Engineer: The target is a heme-binding protein from Actinomycetes: MTEQLSYRVVAQLSGAEVRDYPEHLLVSTFDSGSMPDSGNQAFRRLAGYIFGSNLEGKQIAMTAPVLQKPVPGGYETSFVMPGEMKLEAMPGTADATLSKHRASGGLFAAVTFSGLGNDELFERKAKALLSVLGNSGYEAAGGPVYARYNGPWTPFFMRRNEVLVPVKRVVAP

The starting design is a 79-residue minibinder: MKTAEELIEEALELLYEILKKKGEPDPEKMVSALKRAYEKSKDPKRFMYLFYDGIIFIPLSKEEFEKLDKVLEEIEKAQ

Predicted complex (target, then binder):
């Protein structure tokens, strides 16, 4: 069973929830192009890293989700490290295009959906999520991140896909 | 001088044998899903994307990953 990035649900919204994510570790890479084009090379390099193509030759257990964040010109793709791993224990990258970093976590609005997980579906879900935030007591604090939990042999109706949007509380004094 | 299609078949056969040796409960399901996706698209780049996306959730050894990666690299070069 694949470890999943943990979180606490702190609020429910219409069709979405607000989660508090702990600090976690990522290995990330940028690739230009569409989500499939960028993902091909990103997954190859990230897979190499976790299967031992790193400076220490260390195999790292795969976790879920795989994260893809739209950025100018392409996507930043990230794998989440096992929750027990410390930054100083992350193997060194042999590939200079990979970066290791600590994600601070915090509050995210999340919507979960099934389906093939293409660009258009993710973009539509992101827009809907941002619309839900408008009267929720939360506001977006950054751009969307797309989360994928399953590989291609999982039937499309059983897949777990998510859009995550970092948020902050909008509170009256 | 292998074609992309011949290499795709090699990748699928290799994946099947690896999954079978590792005791995966239904190796034909994974392989068939990838094969059907390629038959529908006829796009080797799309095949490679789905292949990597699939295998990252399998606890492969470094050697097993490297064997698969080598065939996938040959598919990319054959285009």
């Amino acid at each position: 069973m694949t470890e999943q990035l943990s979180y606490r649900v702190v609020a429910q919204l219409s069709g979405a929830e607000v989660r508090d994510y702990p600090e976690h570790l990522l290995v990330s890479t940028f690739d230009s192009g569409s989500m499939p084009d960028s993902g091909n090379q990103a997954f190859r390099r990230l897979a190499g890293y976790i299967f031992g193509s790193n400076l220490e030759g260390k195999q790292i257990a795969m976790t879920a989700p795989v994260l893809q964040k739209p950025v100018p010109g392409g996507y930043e793709t990230s794998f989440v490290m096992p929750g027990e791993m410390k930054l100083e224990a992350m193997p060194g990258t042999a590939d200079a295009t990979l970066s290791k970093h600590r994600a601070s976590g915090g509050l995210f609005a999340a919507v979960t959906f099934s389906g093939l997980g293409n660009d258009e579906l993710f973009e539509r879900k992101a827009k809907a999520l941002l619309s839900v935030l408008g009267n929720s007591g939360y506001e977006a604090a950054g751009g969307p991140v797309y989360a994928r939990y399953n590989g291609p042999w999982t039937p499309f109706f059983m897949r777990r896909n998510e859009v995550l949007v970092p948020v902050k509380r909008v509170v009256a004094p | 001088m292998k074609t992309a299609e011949e290499l795709i078949e090699e990748a699928l056969e290799l994946l099947y044998e690896i999954l079978k040796k590792k005791g995966e409960p239904d190796p034909e399901k994974m392989v068939s899903a990838l094969k059907r996706a390629y038959e529908k698209s006829k796009d080797p780049k799309r095949f490679m994307y789905l292949f990597y996306d699939g295998i990252i959730f399998i606890p492969l050894s470094k050697e097993e990953f490297e064997k698969l990666d080598k065939v996938l690299e040959e598919i990319e070069k054959a285009q």

Where do they meet?

Analyst: Binder helices 3 and 4 lie against a target helix bearing Phe43, Arg44, Ala47 and Phe51. Binder helix 2 and the residues around the end of helix 3 meet a target loop running from Tyr149 to Trp153. All structures and binding effects here are model predictions, and experiments might show something different.

Engineer: What does Ile55 to Phe do in binder helix 3?

Analyst: It is strongly disfavored by the calculation. Ile55 only grazes target Phe51 and Trp153, and with Phe the binder cannot be placed reliably. The ring may be too bulky, though those light contacts don't settle it.

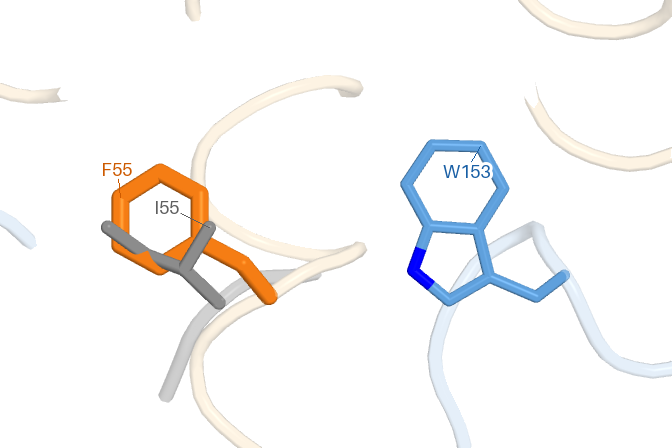
Ile55 to Phe, with the old side chain in gray, the new one in orange and target Trp153 in blue. In every panel, a dashed line is a polar contact in that particular model; the discussion ignores those that don't recur across predictions.

Engineer: And Tyr49 to Phe with Ile58 to Leu?

Analyst: The pair is predicted to strengthen binding and becomes the running best. In helix 3, Phe49 keeps target Pro36 but gives up Gly39, Asn40, Phe43 and a hydrogen bond to Arg148. Loop residue 58 still touches target Trp153, which gains a backbone hydrogen bond with binder Met30. This variant alone cannot divide the credit.

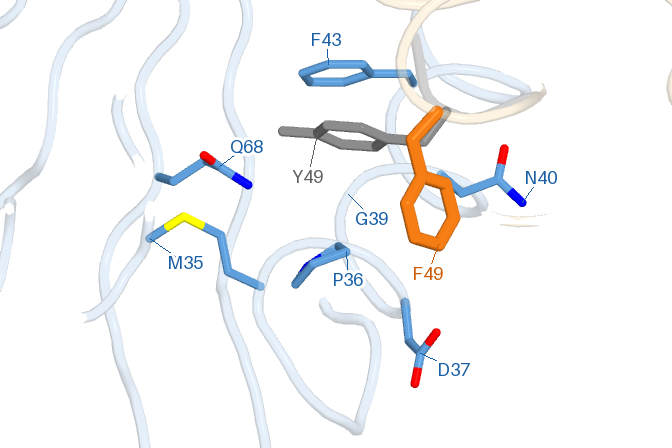
Tyr49 to Phe, with target Pro36, Gly39, Asn40 and Phe43.

Engineer: What about Phe57 to Tyr, at the end of helix 3?

Analyst: The modelled interaction gets stronger, so Tyr57 stays. Either ring rests against target Thr2, Met62, Asn150 and Gly151, while binder Ile56 gains target Phe43. The hydroxyl may suit this partly polar patch, although no new hydrogen bond appears.

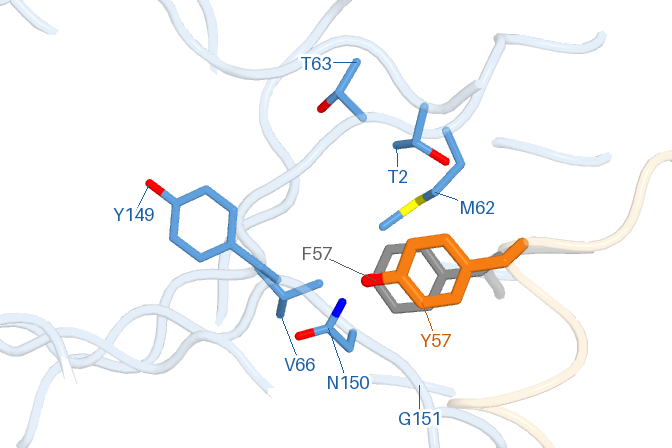
Phe57 to Tyr, with target Thr2, Met62, Asn150 and Gly151.

Engineer: Lys45 to Asn together with Tyr57 to Val?

Analyst: That is expected to reduce affinity sharply. Position 45 in helix 3 hardly reaches the target either way. Val57 loses target Asn150 and Gly151 and only brushes Thr2 and Met62, while binder Leu15, Met30 and Leu58 lose interactions with target Trp153. The missing ring is the likelier cause.

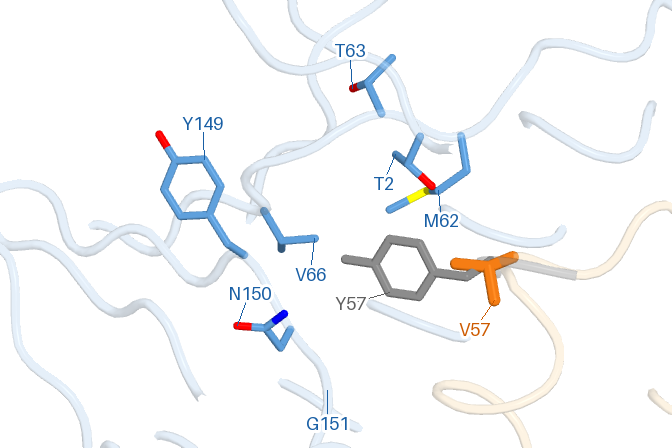
Tyr57 to Val, with target Thr2, Met62, Asn150 and Gly151.

Engineer: How about Leu58 to Phe with Lys62 to Leu?

Analyst: Predicted binding is essentially unchanged, and the running best stands. Phe58 still meets target Trp153, though other contacts there reshuffle. In helix 4, Leu62 keeps target Gly52 and trades a backbone hydrogen bond to Gln59 for contact with Ser53. Gains and losses may cancel.

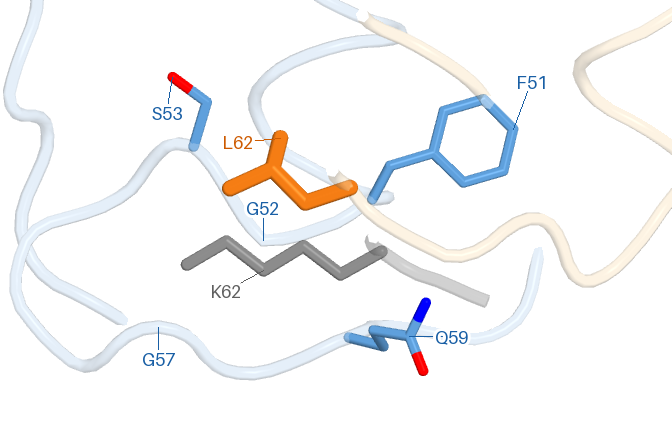
Lys62 to Leu, with target Gly52, Ser53 and Gln59.

Engineer: What happens with Met30 to Ile in helix 2?

Analyst: The modelled interaction gets much weaker. Ile30 still touches target Trp153, but the backbone hydrogen bond is gone. Binder Leu50 replaces Leu34 against target Pro152, and binder Ile56 loses target Phe43. A branched side chain may fit less well than flexible methionine.

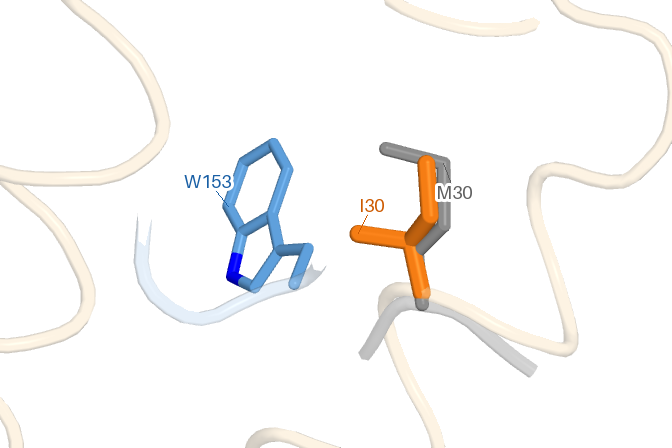
Met30 to Ile, with target Trp153.

Engineer: And returning Phe49 to Tyr?

Analyst: It is computed to be unfavorable. Both rings contact target Gly39, Asn40 and Phe43. Tyr regains the hydrogen bond to target Arg148 but loses the backbone bond to Asn40, and contacts with Pro152 and Trp153 thin out. Accommodating the hydroxyl may shift the binder.

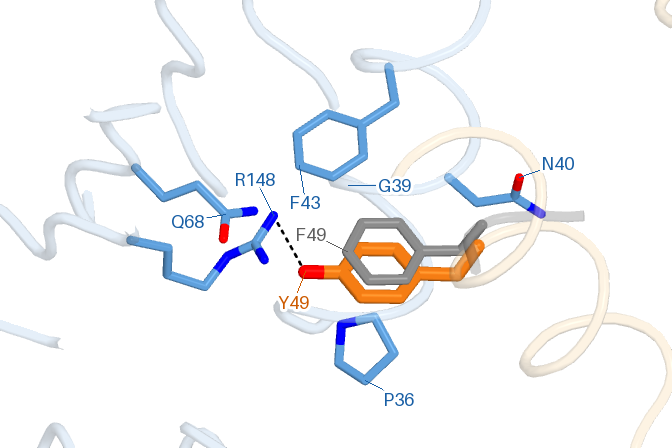
Phe49 to Tyr, with target Asn40, Phe43 and Arg148.

Engineer: Suppose Met30 to Ile comes with Glu73 to Arg?

Analyst: This variant is predicted to weaken binding greatly. Ile30 repeats its earlier losses. In helix 4, Arg73 puts a positive charge beside target Arg44, whose salt bridges to binder Glu73 and Asp69 disappear. Repulsion is plausible, but Ile30 alone is already strongly disfavored.

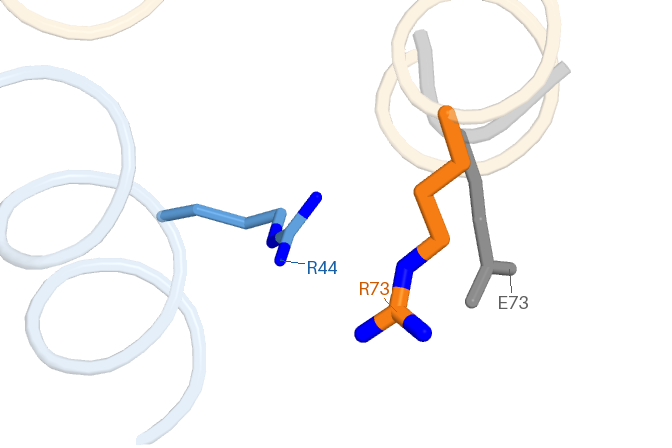
Glu73 to Arg, with target Arg44.

Engineer: What of Phe65 to Val plus Glu76 to Thr, both in helix 4?

Analyst: They are heavily disfavored by the calculation, and no trustworthy complex emerges. Phe65 covers target Ala47, Gly48 and Phe51, while binder Glu76 hydrogen-bonds to target Gln41. Valine probably cannot span that patch, though either mutation could contribute.

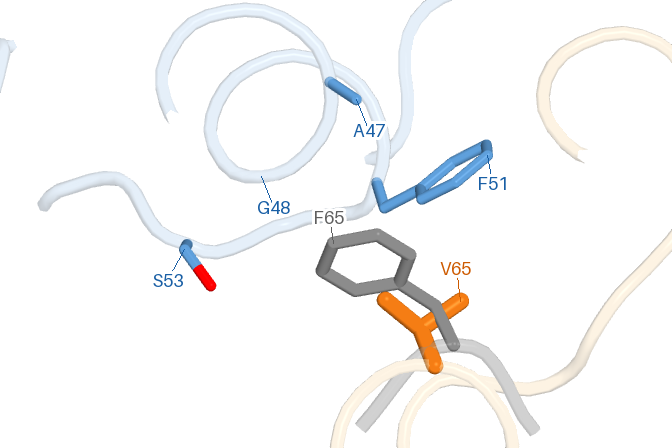
Phe65 to Val, with target Ala47, Gly48 and Phe51.

Engineer: Ala33 to Phe with Phe49 to Gln?

Analyst: The modelled interaction gets weaker. In helix 2, Phe33 reaches target Pro152 and Trp153, where alanine only skims the latter, and binder Gln49 keeps Phe49's contacts. However, binder Leu15, Leu34 and Ile56 each lose some packing. Crowding at 33 or polarity at 49 could be responsible.

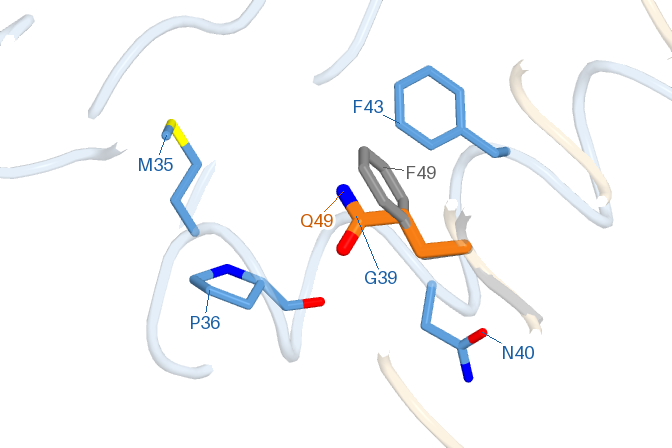
Phe49 to Gln, with target Gly39, Asn40 and Phe43.

Engineer: How does Tyr52 to Arg fare with Leu58 to Thr?

Analyst: It is computed to be very unfavorable, leaving the binder's placement uncertain. Tyr52 in helix 3 lies against target Phe43 and Arg44, hydrogen-bonding to the latter. Arginine might repel that residue, and threonine offers target Trp153 less nonpolar surface, but the effects cannot be separated.

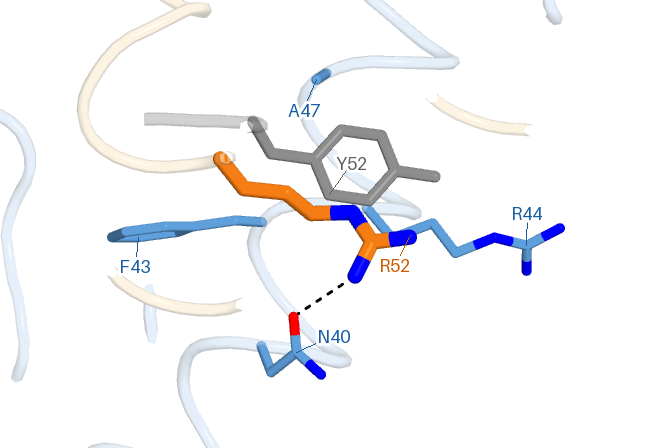
Tyr52 to Arg, with target Phe43 and Arg44.

Engineer: And Phe49 to Leu?

Analyst: This is expected to enhance affinity, and it joins the running best. Leu49 keeps target Gly39, Asn40 and Phe43 and adds Pro36, which Phe49 no longer reaches in the preceding running best. The backbone hydrogen bond to target Asn40 goes, suggesting that nonpolar fit matters more here.

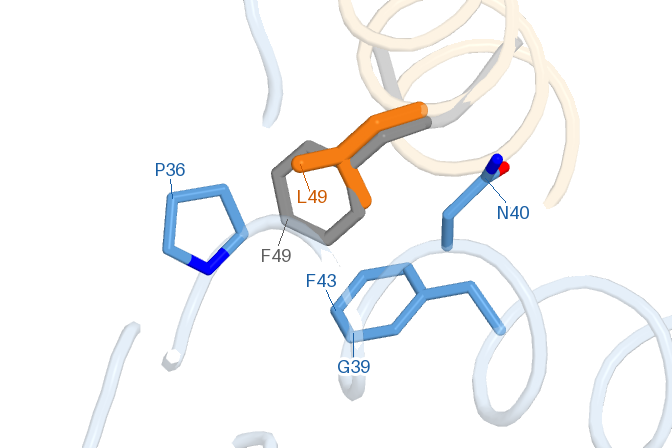
Phe49 to Leu, with target Pro36, Gly39, Asn40 and Phe43.

Engineer: What about Ile56 to Met with Ser61 to Asn?

Analyst: The pair is predicted to weaken binding severely, with no dependable bound arrangement. Ile56 in helix 3 nestles among target Phe43, Ala47, Ile50, Met62 and Phe79, whereas binder loop residue Ser61 scarcely meets target Gln59. That points toward poor fit in the hydrophobic pocket, without isolating it.

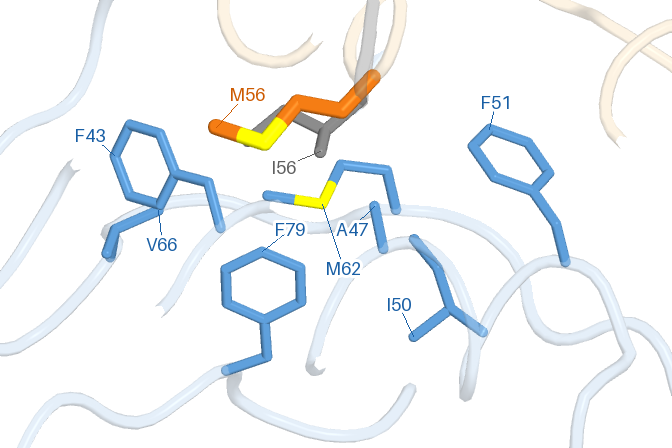
Ile56 to Met, with target Phe43, Ala47, Ile50, Met62 and Phe79.

Engineer: Phe65 to Met, by itself?

Analyst: The modelled interaction gets far weaker, and the binder's position becomes unclear. Methionine is hydrophobic too, so target Ala47, Gly48 and Phe51 seem to need a broad, flat ring.

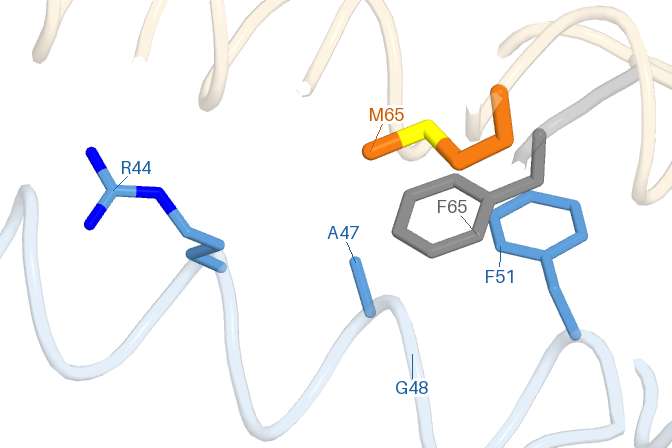
Phe65 to Met, with target Ala47, Gly48 and Phe51.

Engineer: What does Met30 to Leu do?

Analyst: It is disfavored by the calculation, though less than Ile. Leu30 keeps both the packing and the backbone hydrogen bond with target Trp153, but binder Leu15 and Leu34 lose target Trp153 and Pro152, respectively. Again, branching may disturb neighboring side chains.

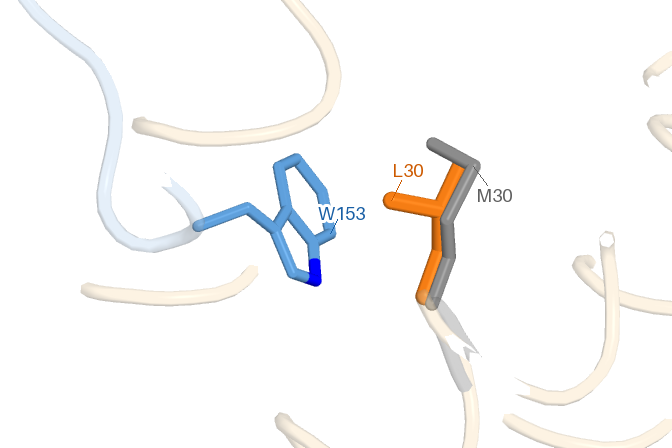
Met30 to Leu, with target Trp153.

Engineer: And Asp53 to Glu with Glu73 to Gln?

Analyst: Together they are computed to be favorable, and both are kept. In helix 3, Glu53 retains target Phe43 but leaves Pro152. Binder Gln73 touches target Arg44 without the salt bridge. Binder Lys45 gains a backbone hydrogen bond to target Asn40, while binder Tyr52 and Lys62 lose hydrogen bonds. These contacts don't readily explain the gain.

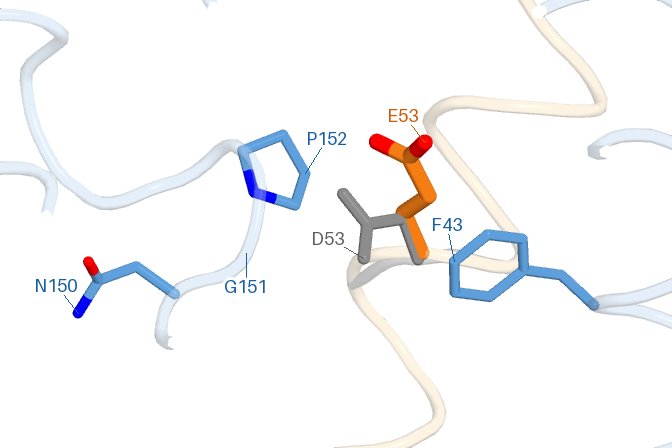
Asp53 to Glu, with target Phe43 and Pro152.

Engineer: Which design comes out best overall?

Analyst: That variant, carrying Leu49, Glu53, Tyr57, Leu58 and Gln73, is predicted to bind far more strongly than the start, with a confidently modelled interface. Its sequence is: MKTAEELIEEALELLYEILKKKGEPDPEKMVSALKRAYEKSKDPKRFMLLFYEGIIYLPLSKEEFEKLDKVLQEIEKAQ

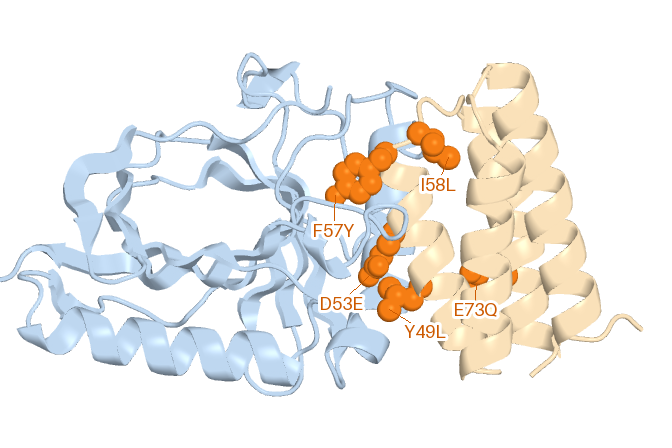
The final complex, with the target pale blue, the binder pale orange and side chains that differ from the start as orange spheres.

Engineer: So what does this target want from a binder?

Analyst: The predictions favor a closely fitted hydrophobic center: binder Ile56 among target Phe43, Ala47, Met62 and Phe79, and binder Phe65 over target Ala47, Gly48 and Phe51. On the binder, they prefer nonpolar leucine to either ring tried at 49, aromatic tyrosine at 57, and unbranched methionine at 30, which joins Leu15, Leu34 and Leu58 around target Trp153. Beside target Arg44, binder Asp69 supplies a salt bridge, while Tyr52 and neutral Gln73 provide packing.

They disfavor phenylalanine at binder position 55, branching at 30 and losing the ring at 65. Paired mutations also caution, less conclusively, against a small residue at 57, methionine at 56 and positive charge near target Arg44.